# An antibody Fv against the Co2+/Mg2+ efflux protein ApaG

The starting design is an antibody Fv whose heavy chain (HC) and light chain (LC) lie across strands and adjoining loops of ApaG from a Planctomycetota bacterium. All structures and outcomes here are computed predictions, and real binding may differ.

Target sequence: MQERRPQTGHSDVVTEGIRVRVGAQYLPDQSDPDAGRFCFVYRVVISNEGDRWAQLCSRHWIIRDADNEVEEVHGAGVVGFQPALNPGESFDYVSGCPLRTSWGTMEGWFEMVREDGSRFRARIGRFFLAPTTAPISSVQP

Starting design: VH: EVQLLESGGGLVQPGGSLRLSCAASGLIFSYHDFTWVRQAPGKGLEWVSGIRINASFVYYADSVKGRFTISRDNSKNTLYLQMNSLRAEDTAVYYCAKGNFGNFFFDYWGQGTLVTVSS VL: DIQMTQSPSSLSASVGDRVTITCRSSQGIYLLLAWYQQKPEKAPQSLIYAASNLQSGVPSRFSGSGSGTDFTLTISNLQPEDFATYYCQQALIWFATFGGGTKVEIK

Predicted starting complex, target first:
Amino acid sequence: MQERRPQTGHSDVVTEGIRVRVGAQYLPDQSDPDAGRFCFVYRVVISNEGDRWAQLCSRHWIIRDADNEVEEVHGAGVVGFQPALNPGESFDYVSGCPLRTSWGTMEGWFEMVREDGSRFRARIGRFFLAPTTAPISSVQP
Amino acid sequence: EVQLLESGGGLVQPGGSLRLSCAASGLIFSYHDFTWVRQAPGKGLEWVSGIRINASFVYYADSVKGRFTISRDNSKNTLYLQMNSLRAEDTAVYYCAKGNFGNFFFDYWGQGTLVTVSS
Amino acid sequence: DIQMTQSPSSLSASVGDRVTITCRSSQGIYLLLAWYQQKPEKAPQSLIYAASNLQSGVPSRFSGSGSGTDFTLTISNLQPEDFATYYCQQALIWFATFGGGTKVEIK
């Protein structure tokens, strides 16, 4: 294992065969620090590395800023999709996250369903929203 | 079944104030982001202001910053826009809109309320 | 800021025609583009989200395509109810930016 872990600010977590990779990137041209506007985008890659079908039903985000103010977001699907993944399939998307501080974190889960109707939460590991995180183009299947 | 209904528009003199309301029904209000979009007569759509589920996260277009205040009252299922120091260029139909799936896509819009700023 | 350039600003077409409207962003916005339809004296209505997904209740003659900076709305077999103004919108950041609109008029 690494002796000194490079801090990419990304997350990569597997839950019951579903791998969730996420990272964020700062958009300086779309931000206004003097107005407390810090604009980030994040890319999510959801991969089915297991041996059974699963479908994403809903999302739950926990967003923390540098002042430890917290926002929780939940809703159906992701960007209008409820992706259904056979083994070996993946789905990716990009979305925005505004912050009032120059950095923060996101984490949460996706509510997943199996063909038999059973449910589980695919964990979204904590990742950083900061100007020094790696570009979202490096978040790959 | 989702309905958004704006009110509070009217005729006001330059420098005056108005408070717009947007009453929402057919949804769980506290789960959604909301926004105000305006349209001047004969012109296109202009984003004005947005508010997140956490009501302390508010955003304004540069053209209205310092003059307009967006707020929400989750117990009344109502979004507000307090408009102060109104100018002639603020004359528009003001729409409220709901984010689509917690993103910046606006899936439901109200019918709009007209604000006219004129001497 | 992300500028959205829409073309044409207007077009004339007949019922049954196929029309194409384009939208270009000043920077990459991935798939985060929406299309709205606005009929005279009415509020805008969501038509397409995430570049290509039809909103519930939108007829299949509407389609959207594109990614990155270049996006297209296509209306196949134009119907009388499709004469309206169409707006694109970037949804990458909370400062939504709309295109200037495309008015589709009956010839």

Binder residues are marked HC or LC and numbered sequentially along each chain; unmarked residues belong to the target. The second HC loop meets Glu71, Pro98 and Arg100, and the third reaches Arg59 and Val79. The LC contacts extend from Gln30 and Arg37 to Phe81 and Val94.

## The first LC loop and the HC loops

Trial 1 puts isoleucine in place of LC Tyr30, which rests against Val94 and Ile136. The variant scores far below the starting design, which remains the baseline, the best design so far. No reliable pose emerges; possibly the shorter, beta-branched side chain cannot reach the surface that tyrosine covers.

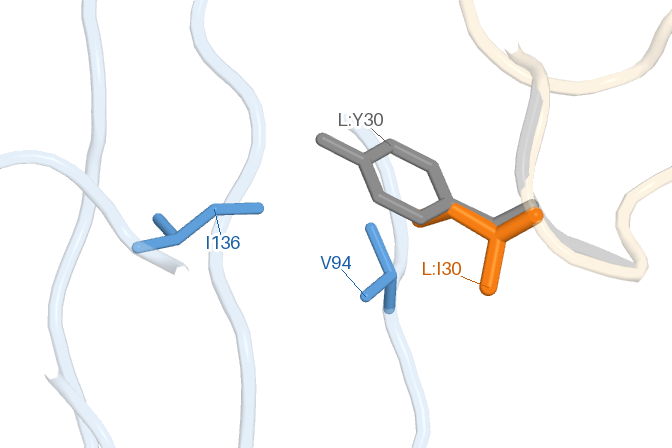
Isoleucine (orange) in place of LC Tyr30 (gray), overlaid on the earlier pose beside target Val94 and Ile136 (blue). Dashes in these pictures mark polar contacts in a single prediction; the text follows the consensus of the predictions, so the two can differ.

Trial 2 combines threonine in place of HC Asn54, aspartate in place of HC Asn100 and glutamate in place of HC Gly102. Of the old residues, the first touches Glu71, the second has no steady partner and the third grazes Arg59. Predicted binding is improved, and all three replacements enter the baseline.

HC Thr54 stays against Glu71, and HC Asp100 brushes Arg59. HC Glu102 forms a salt bridge with Arg59, hydrogen bonds to Tyr42 and Tyr93, and a backbone hydrogen bond with Ser95. A carboxylate among a positive charge and hydroxyl donors plausibly explains the gain, although the trial does not isolate it.

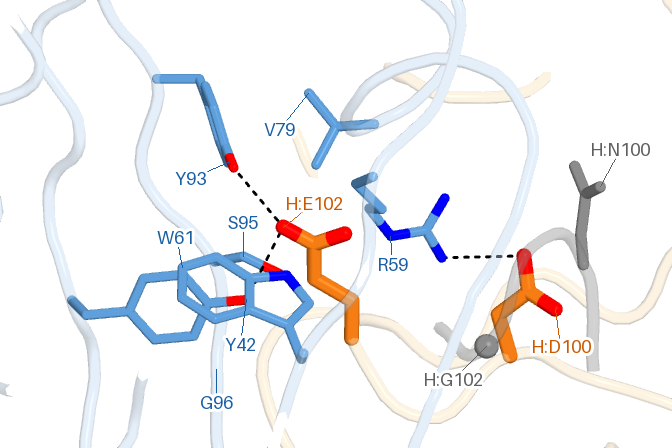
Glutamate and aspartate in place of HC Gly102 and HC Asn100, with the old binder overlaid on the new pose near Tyr42, Arg59 and Tyr93.

Trial 3 introduces aspartate in place of HC Phe57, which leans on Arg100, and tryptophan in place of HC Phe101, which sits among Ile63, Val73, Cys97 and Met106. The pair scores far below the baseline. HC Trp101 keeps those neighbors and hydrogen-bonds to Glu71, while HC Asp57 brings a like charge near that glutamate. HC Arg52 and HC Tyr59 lose contacts with Pro98. Repulsion, crowding by the larger ring, or both could be responsible.

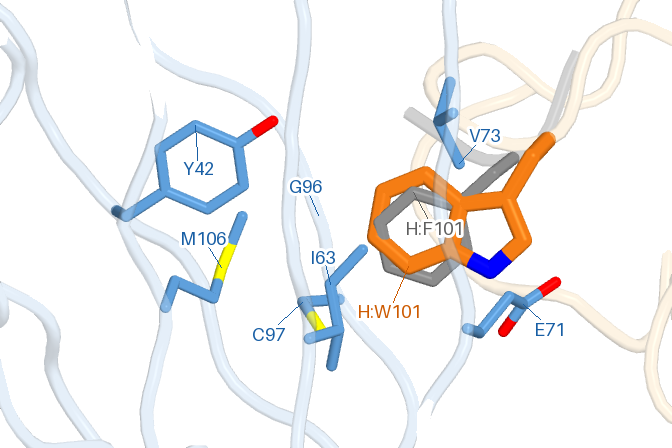
Tryptophan in place of HC Phe101, among Ile63, Glu71, Val73, Cys97 and Met106.

In trial 4, leucine in place of HC Phe57 changes the side chain beside Arg100. Predicted binding is essentially unchanged, and the baseline keeps phenylalanine. Leucine still meets Arg100, though nearby hydrogen bonds to Pro98 and Arg100 disappear, so the aromatic ring seems dispensable.

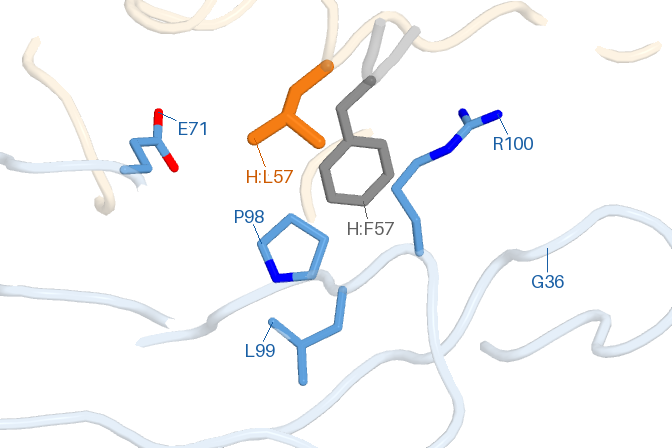
Leucine in place of HC Phe57, near Glu71, Pro98 and Arg100.

## The third HC loop and its LC neighbors

Trial 5 has tryptophan in place of HC Asp100, glycine in place of HC Asn103 and threonine in place of LC Tyr30. The aspartate lightly touches Arg59, the asparagine skims Val79 and Ser95, and the tyrosine covers Val94. Predicted binding is greatly reduced. With no dependable pose, the effects of added bulk, a more flexible loop and a shorter LC side chain cannot be separated.

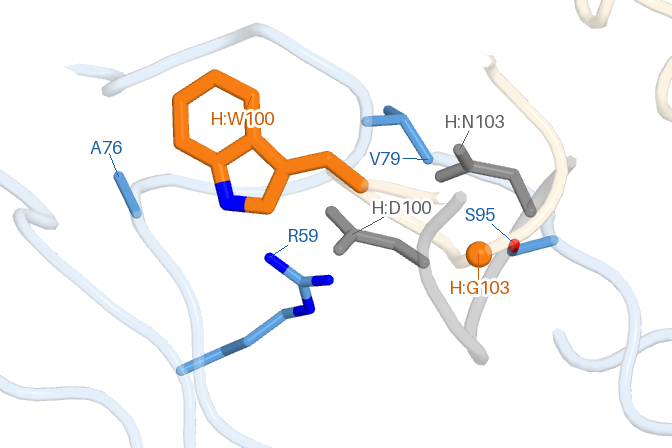
Tryptophan and glycine in place of HC Asp100 and HC Asn103, overlaid on the earlier pose near Arg59, Val79 and Ser95.

Trial 6 sets threonine in place of LC Leu92, a partner of Val41. This single replacement scores far below the baseline. Threonine touches Gln30 instead, the pose shifts, and HC contacts with Glu71 and Pro98 are lost despite gains elsewhere. The nonpolar contact with Val41 probably helps position the whole Fv.

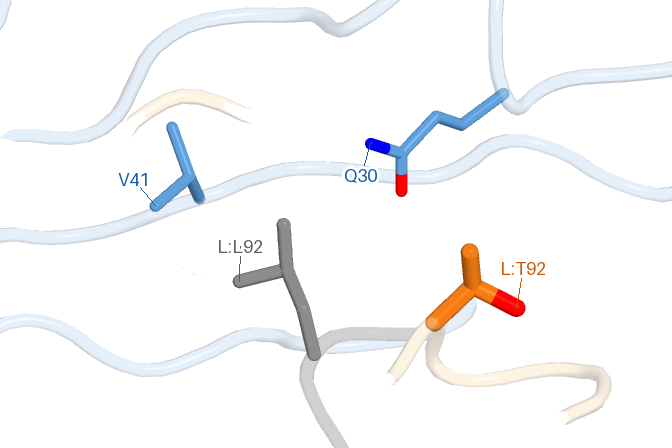
Threonine in place of LC Leu92, with Gln30 and Val41.

Trial 7 pairs aspartate in place of HC Glu102 with phenylalanine in place of LC Leu32. The glutamate bonds to Arg59, Tyr42, Tyr93 and Ser95; the leucine just reaches Val79, Val94 and Ser95. Predicted binding is sharply reduced, and the Fv cannot be placed with confidence. Aspartate keeps the charge but may be too short for the polar network, or the added ring may crowd the interface.

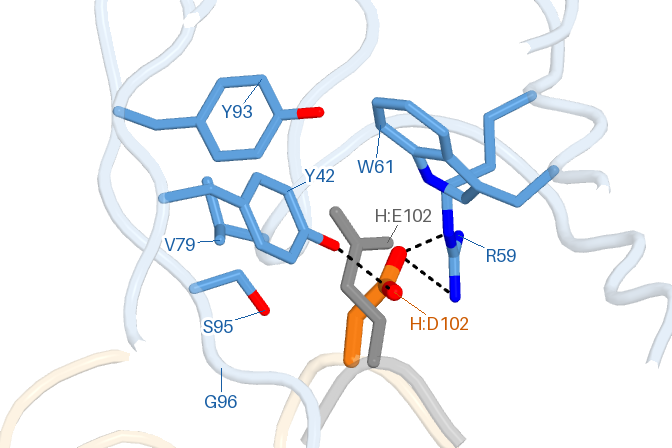
Aspartate in place of HC Glu102, near Tyr42, Arg59, Tyr93 and Ser95.

Trial 8 puts tyrosine in place of HC Phe101, within its nonpolar pocket, and leucine in place of LC Ala50, which grazes Val79 and Phe81. The result scores far below the baseline. HC Tyr101 retains Ile63 and Val73 but loses Cys97 and Met106, while LC Leu50 presses against Val79. The pocket may accommodate a hydroxyl poorly, though the leucine could share the blame.

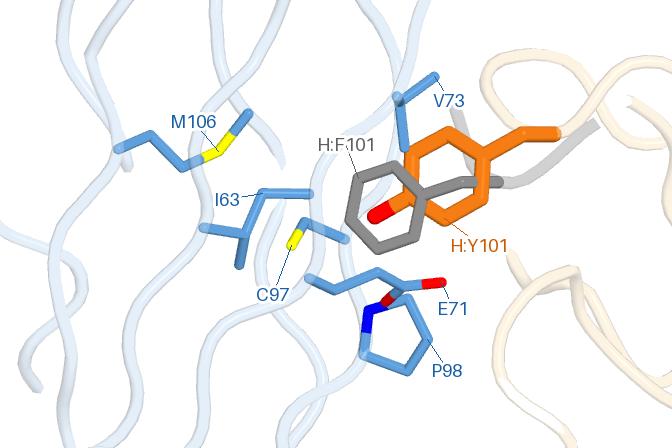
Tyrosine in place of HC Phe101, with Ile63, Val73, Cys97 and Met106.

## The surface around Pro98 and Arg100

Trial 9 tests glutamine in place of HC Ser56, which hydrogen-bonds to Arg100. Predicted binding is reduced. Glutamine finds no lasting contact, suggesting that the short serine suits the local geometry better than a long, flexible amide.

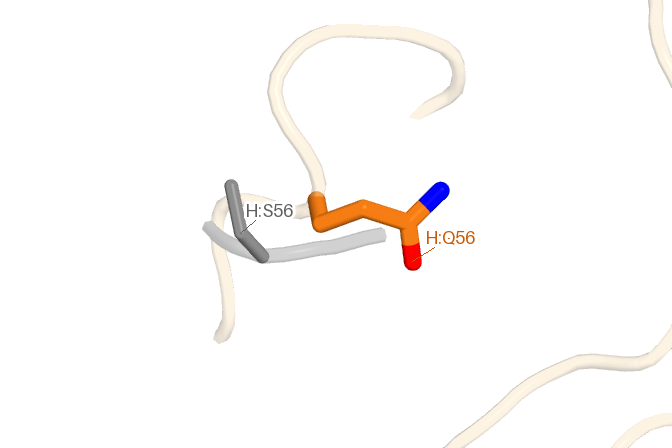
Glutamine in place of HC Ser56, with the old binder overlaid on the new pose.

Trial 10 brings tryptophan in place of LC Phe95, which lies against Arg37. It scores above the baseline and is carried forward. The larger ring keeps Arg37 and adds Cys39, and HC Phe104 regains contact with Gly96. Broader packing likely outweighs the loss of a hydrogen bond from HC Arg52 to Pro98.

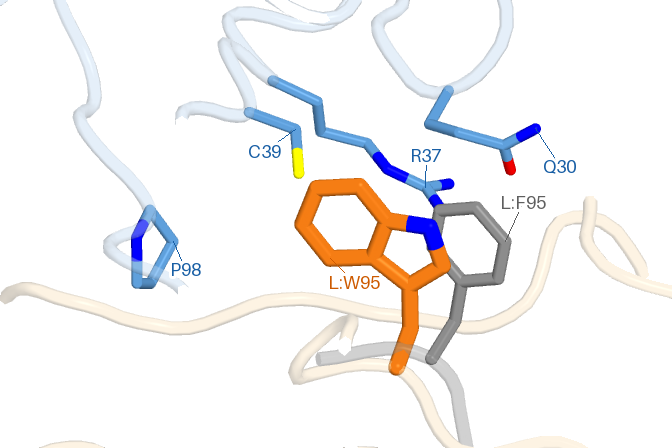
Tryptophan in place of LC Phe95, beside Arg37, Cys39 and Pro98.

Trial 11 combines glutamine in place of that LC Trp95, on Arg37 and Cys39, with tryptophan in place of HC Glu102, whose hydrogen-bond partners now include Trp61. Predicted binding is greatly reduced, leaving no trustworthy pose. Removing either the broad ring or the carboxylate that pairs with Arg59 could account for this.

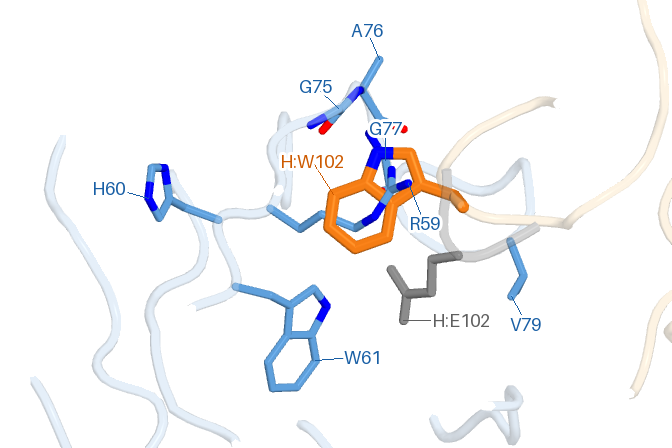
Tryptophan in place of HC Glu102, overlaid on the earlier pose near Arg59, Trp61 and Val79.

Trial 12 isolates aspartate in place of HC Phe57, which now spans Pro98, Leu99 and Arg100. The variant scores far below the baseline. Aspartate still touches Arg100 but again lies near Glu71, and hydrogen bonds from HC Thr54 to Glu71 and HC Ser56 to Arg100 are lost. Because leucine is tolerated, charge repulsion is a likelier cause than the missing ring.

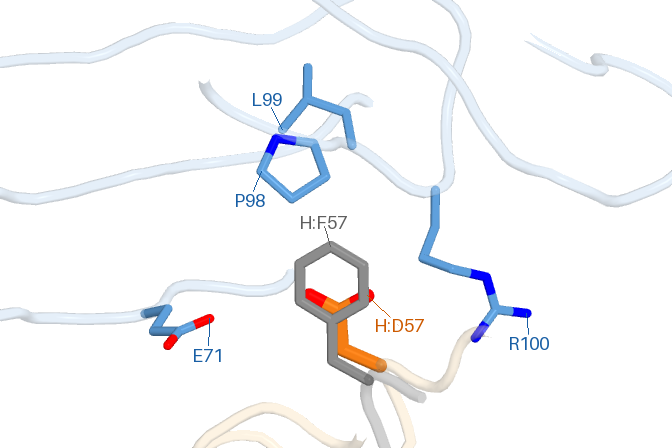
Aspartate in place of HC Phe57, with Glu71, Pro98, Leu99 and Arg100.

Trial 13 puts asparagine in place of the same HC Phe57, along with serine in place of HC Tyr31, which brushes His74. Predicted binding is improved, and both replacements join the baseline.

HC Ser31 has no steady contact, and HC Asn57 only skims Glu71 and Arg100. However, HC Val58 gains a backbone hydrogen bond to Arg100, HC Tyr59 settles against that arginine, and HC Lys65 meets Ala35, while HC Ser56 loses its bonds. A smaller, neutral side chain may let the loop reseat, but neither replacement can be credited alone.

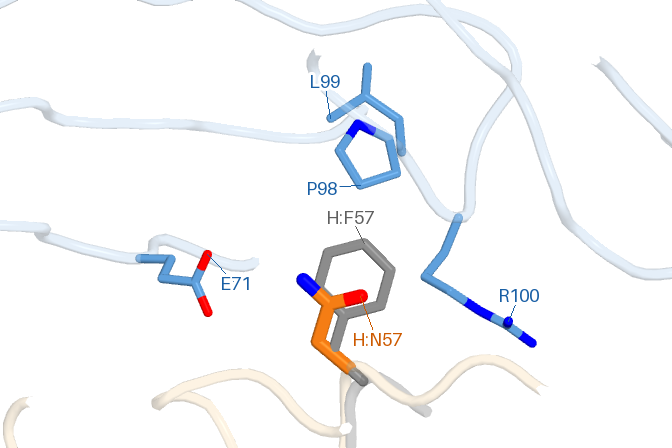
Asparagine in place of HC Phe57, with Glu71, Pro98, Leu99 and Arg100.

## Val94 and the polar site at Arg59

Trial 14 sets arginine in place of LC Tyr30, against Val94. Predicted binding is about the same, so tyrosine stays. Arginine preserves the Val94 contact and forms a salt bridge with Asp92, perhaps offset by repulsion from Arg43. Alongside the isoleucine result, this suggests that reach matters more here than aromaticity.

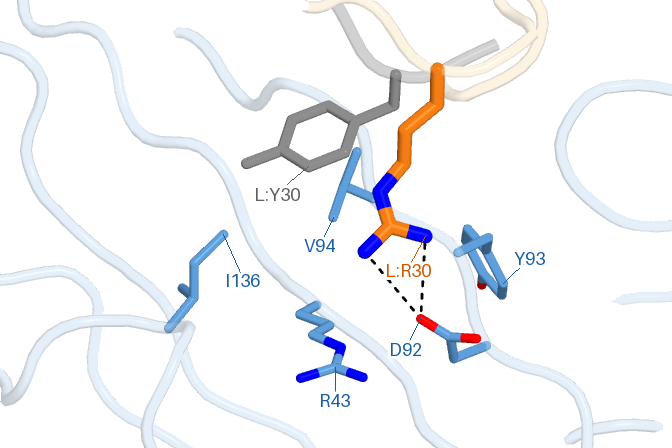
Arginine in place of LC Tyr30, near Arg43, Asp92 and Val94.

Trial 15 uses aspartate in place of HC Asn57, phenylalanine in place of HC Tyr59 and valine in place of HC Glu102. The asparagine borders Glu71; the tyrosine contacts Arg37 and Arg100 and hydrogen-bonds to the Pro98 backbone; the glutamate engages Arg59, Tyr42, Trp61 and Tyr93. The combination scores far below the baseline and yields no reliable pose. An acid near Glu71, a missing hydroxyl and a lost salt bridge may each contribute.

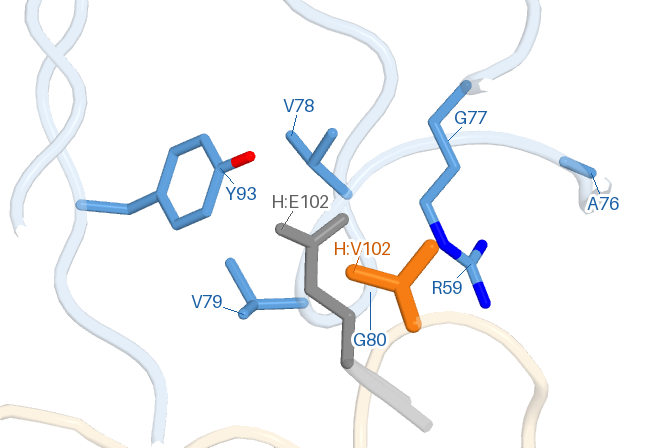
Valine in place of HC Glu102, overlaid on the earlier pose near Arg59, Val79 and Tyr93.

## The whole interface

The best design comes from trial 13 and scores far above the start. It carries HC Ser31, HC Thr54, HC Asn57, HC Asp100, HC Glu102 and LC Trp95, and its interface is predicted with confidence.

Final design: VH: EVQLLESGGGLVQPGGSLRLSCAASGLIFSSHDFTWVRQAPGKGLEWVSGIRITASNVYYADSVKGRFTISRDNSKNTLYLQMNSLRAEDTAVYYCAKGDFENFFFDYWGQGTLVTVSS VL: DIQMTQSPSSLSASVGDRVTITCRSSQGIYLLLAWYQQKPEKAPQSLIYAASNLQSGVPSRFSGSGSGTDFTLTISNLQPEDFATYYCQQALIWWATFGGGTKVEIK

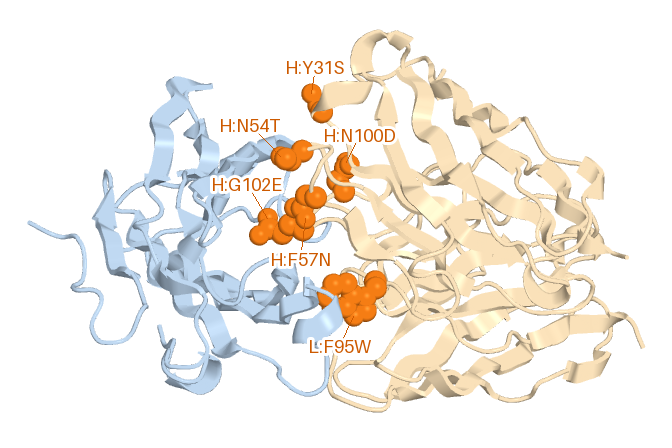
The final complex, with ApaG pale blue, the Fv pale orange and side chains that differ from the start as orange spheres.

The predictions favor a third HC loop that serves two adjacent sites: phenylalanine at HC 101 for the pocket of Ile63, Val73, Cys97 and Met106, and glutamate at HC 102 for Arg59 and the surrounding hydrogen-bond donors. Both preferences rest on contacts and combined replacements. Single replacements support nonpolar leucine at LC 92 against Val41, a broad ring at LC 95 over Arg37 and Cys39, and a side chain at LC 30 long enough to cover Val94.

In the second HC loop, the favored arrangement has HC Arg52 and HC Thr54 holding Glu71, HC Tyr59 on Pro98 and Arg100, and an uncharged residue at HC 57. The predictions argue against an acid at that position, isoleucine at LC 30, threonine at LC 92, glutamine at HC 56, and combinations that disturb the phenylalanine and glutamate of the third HC loop.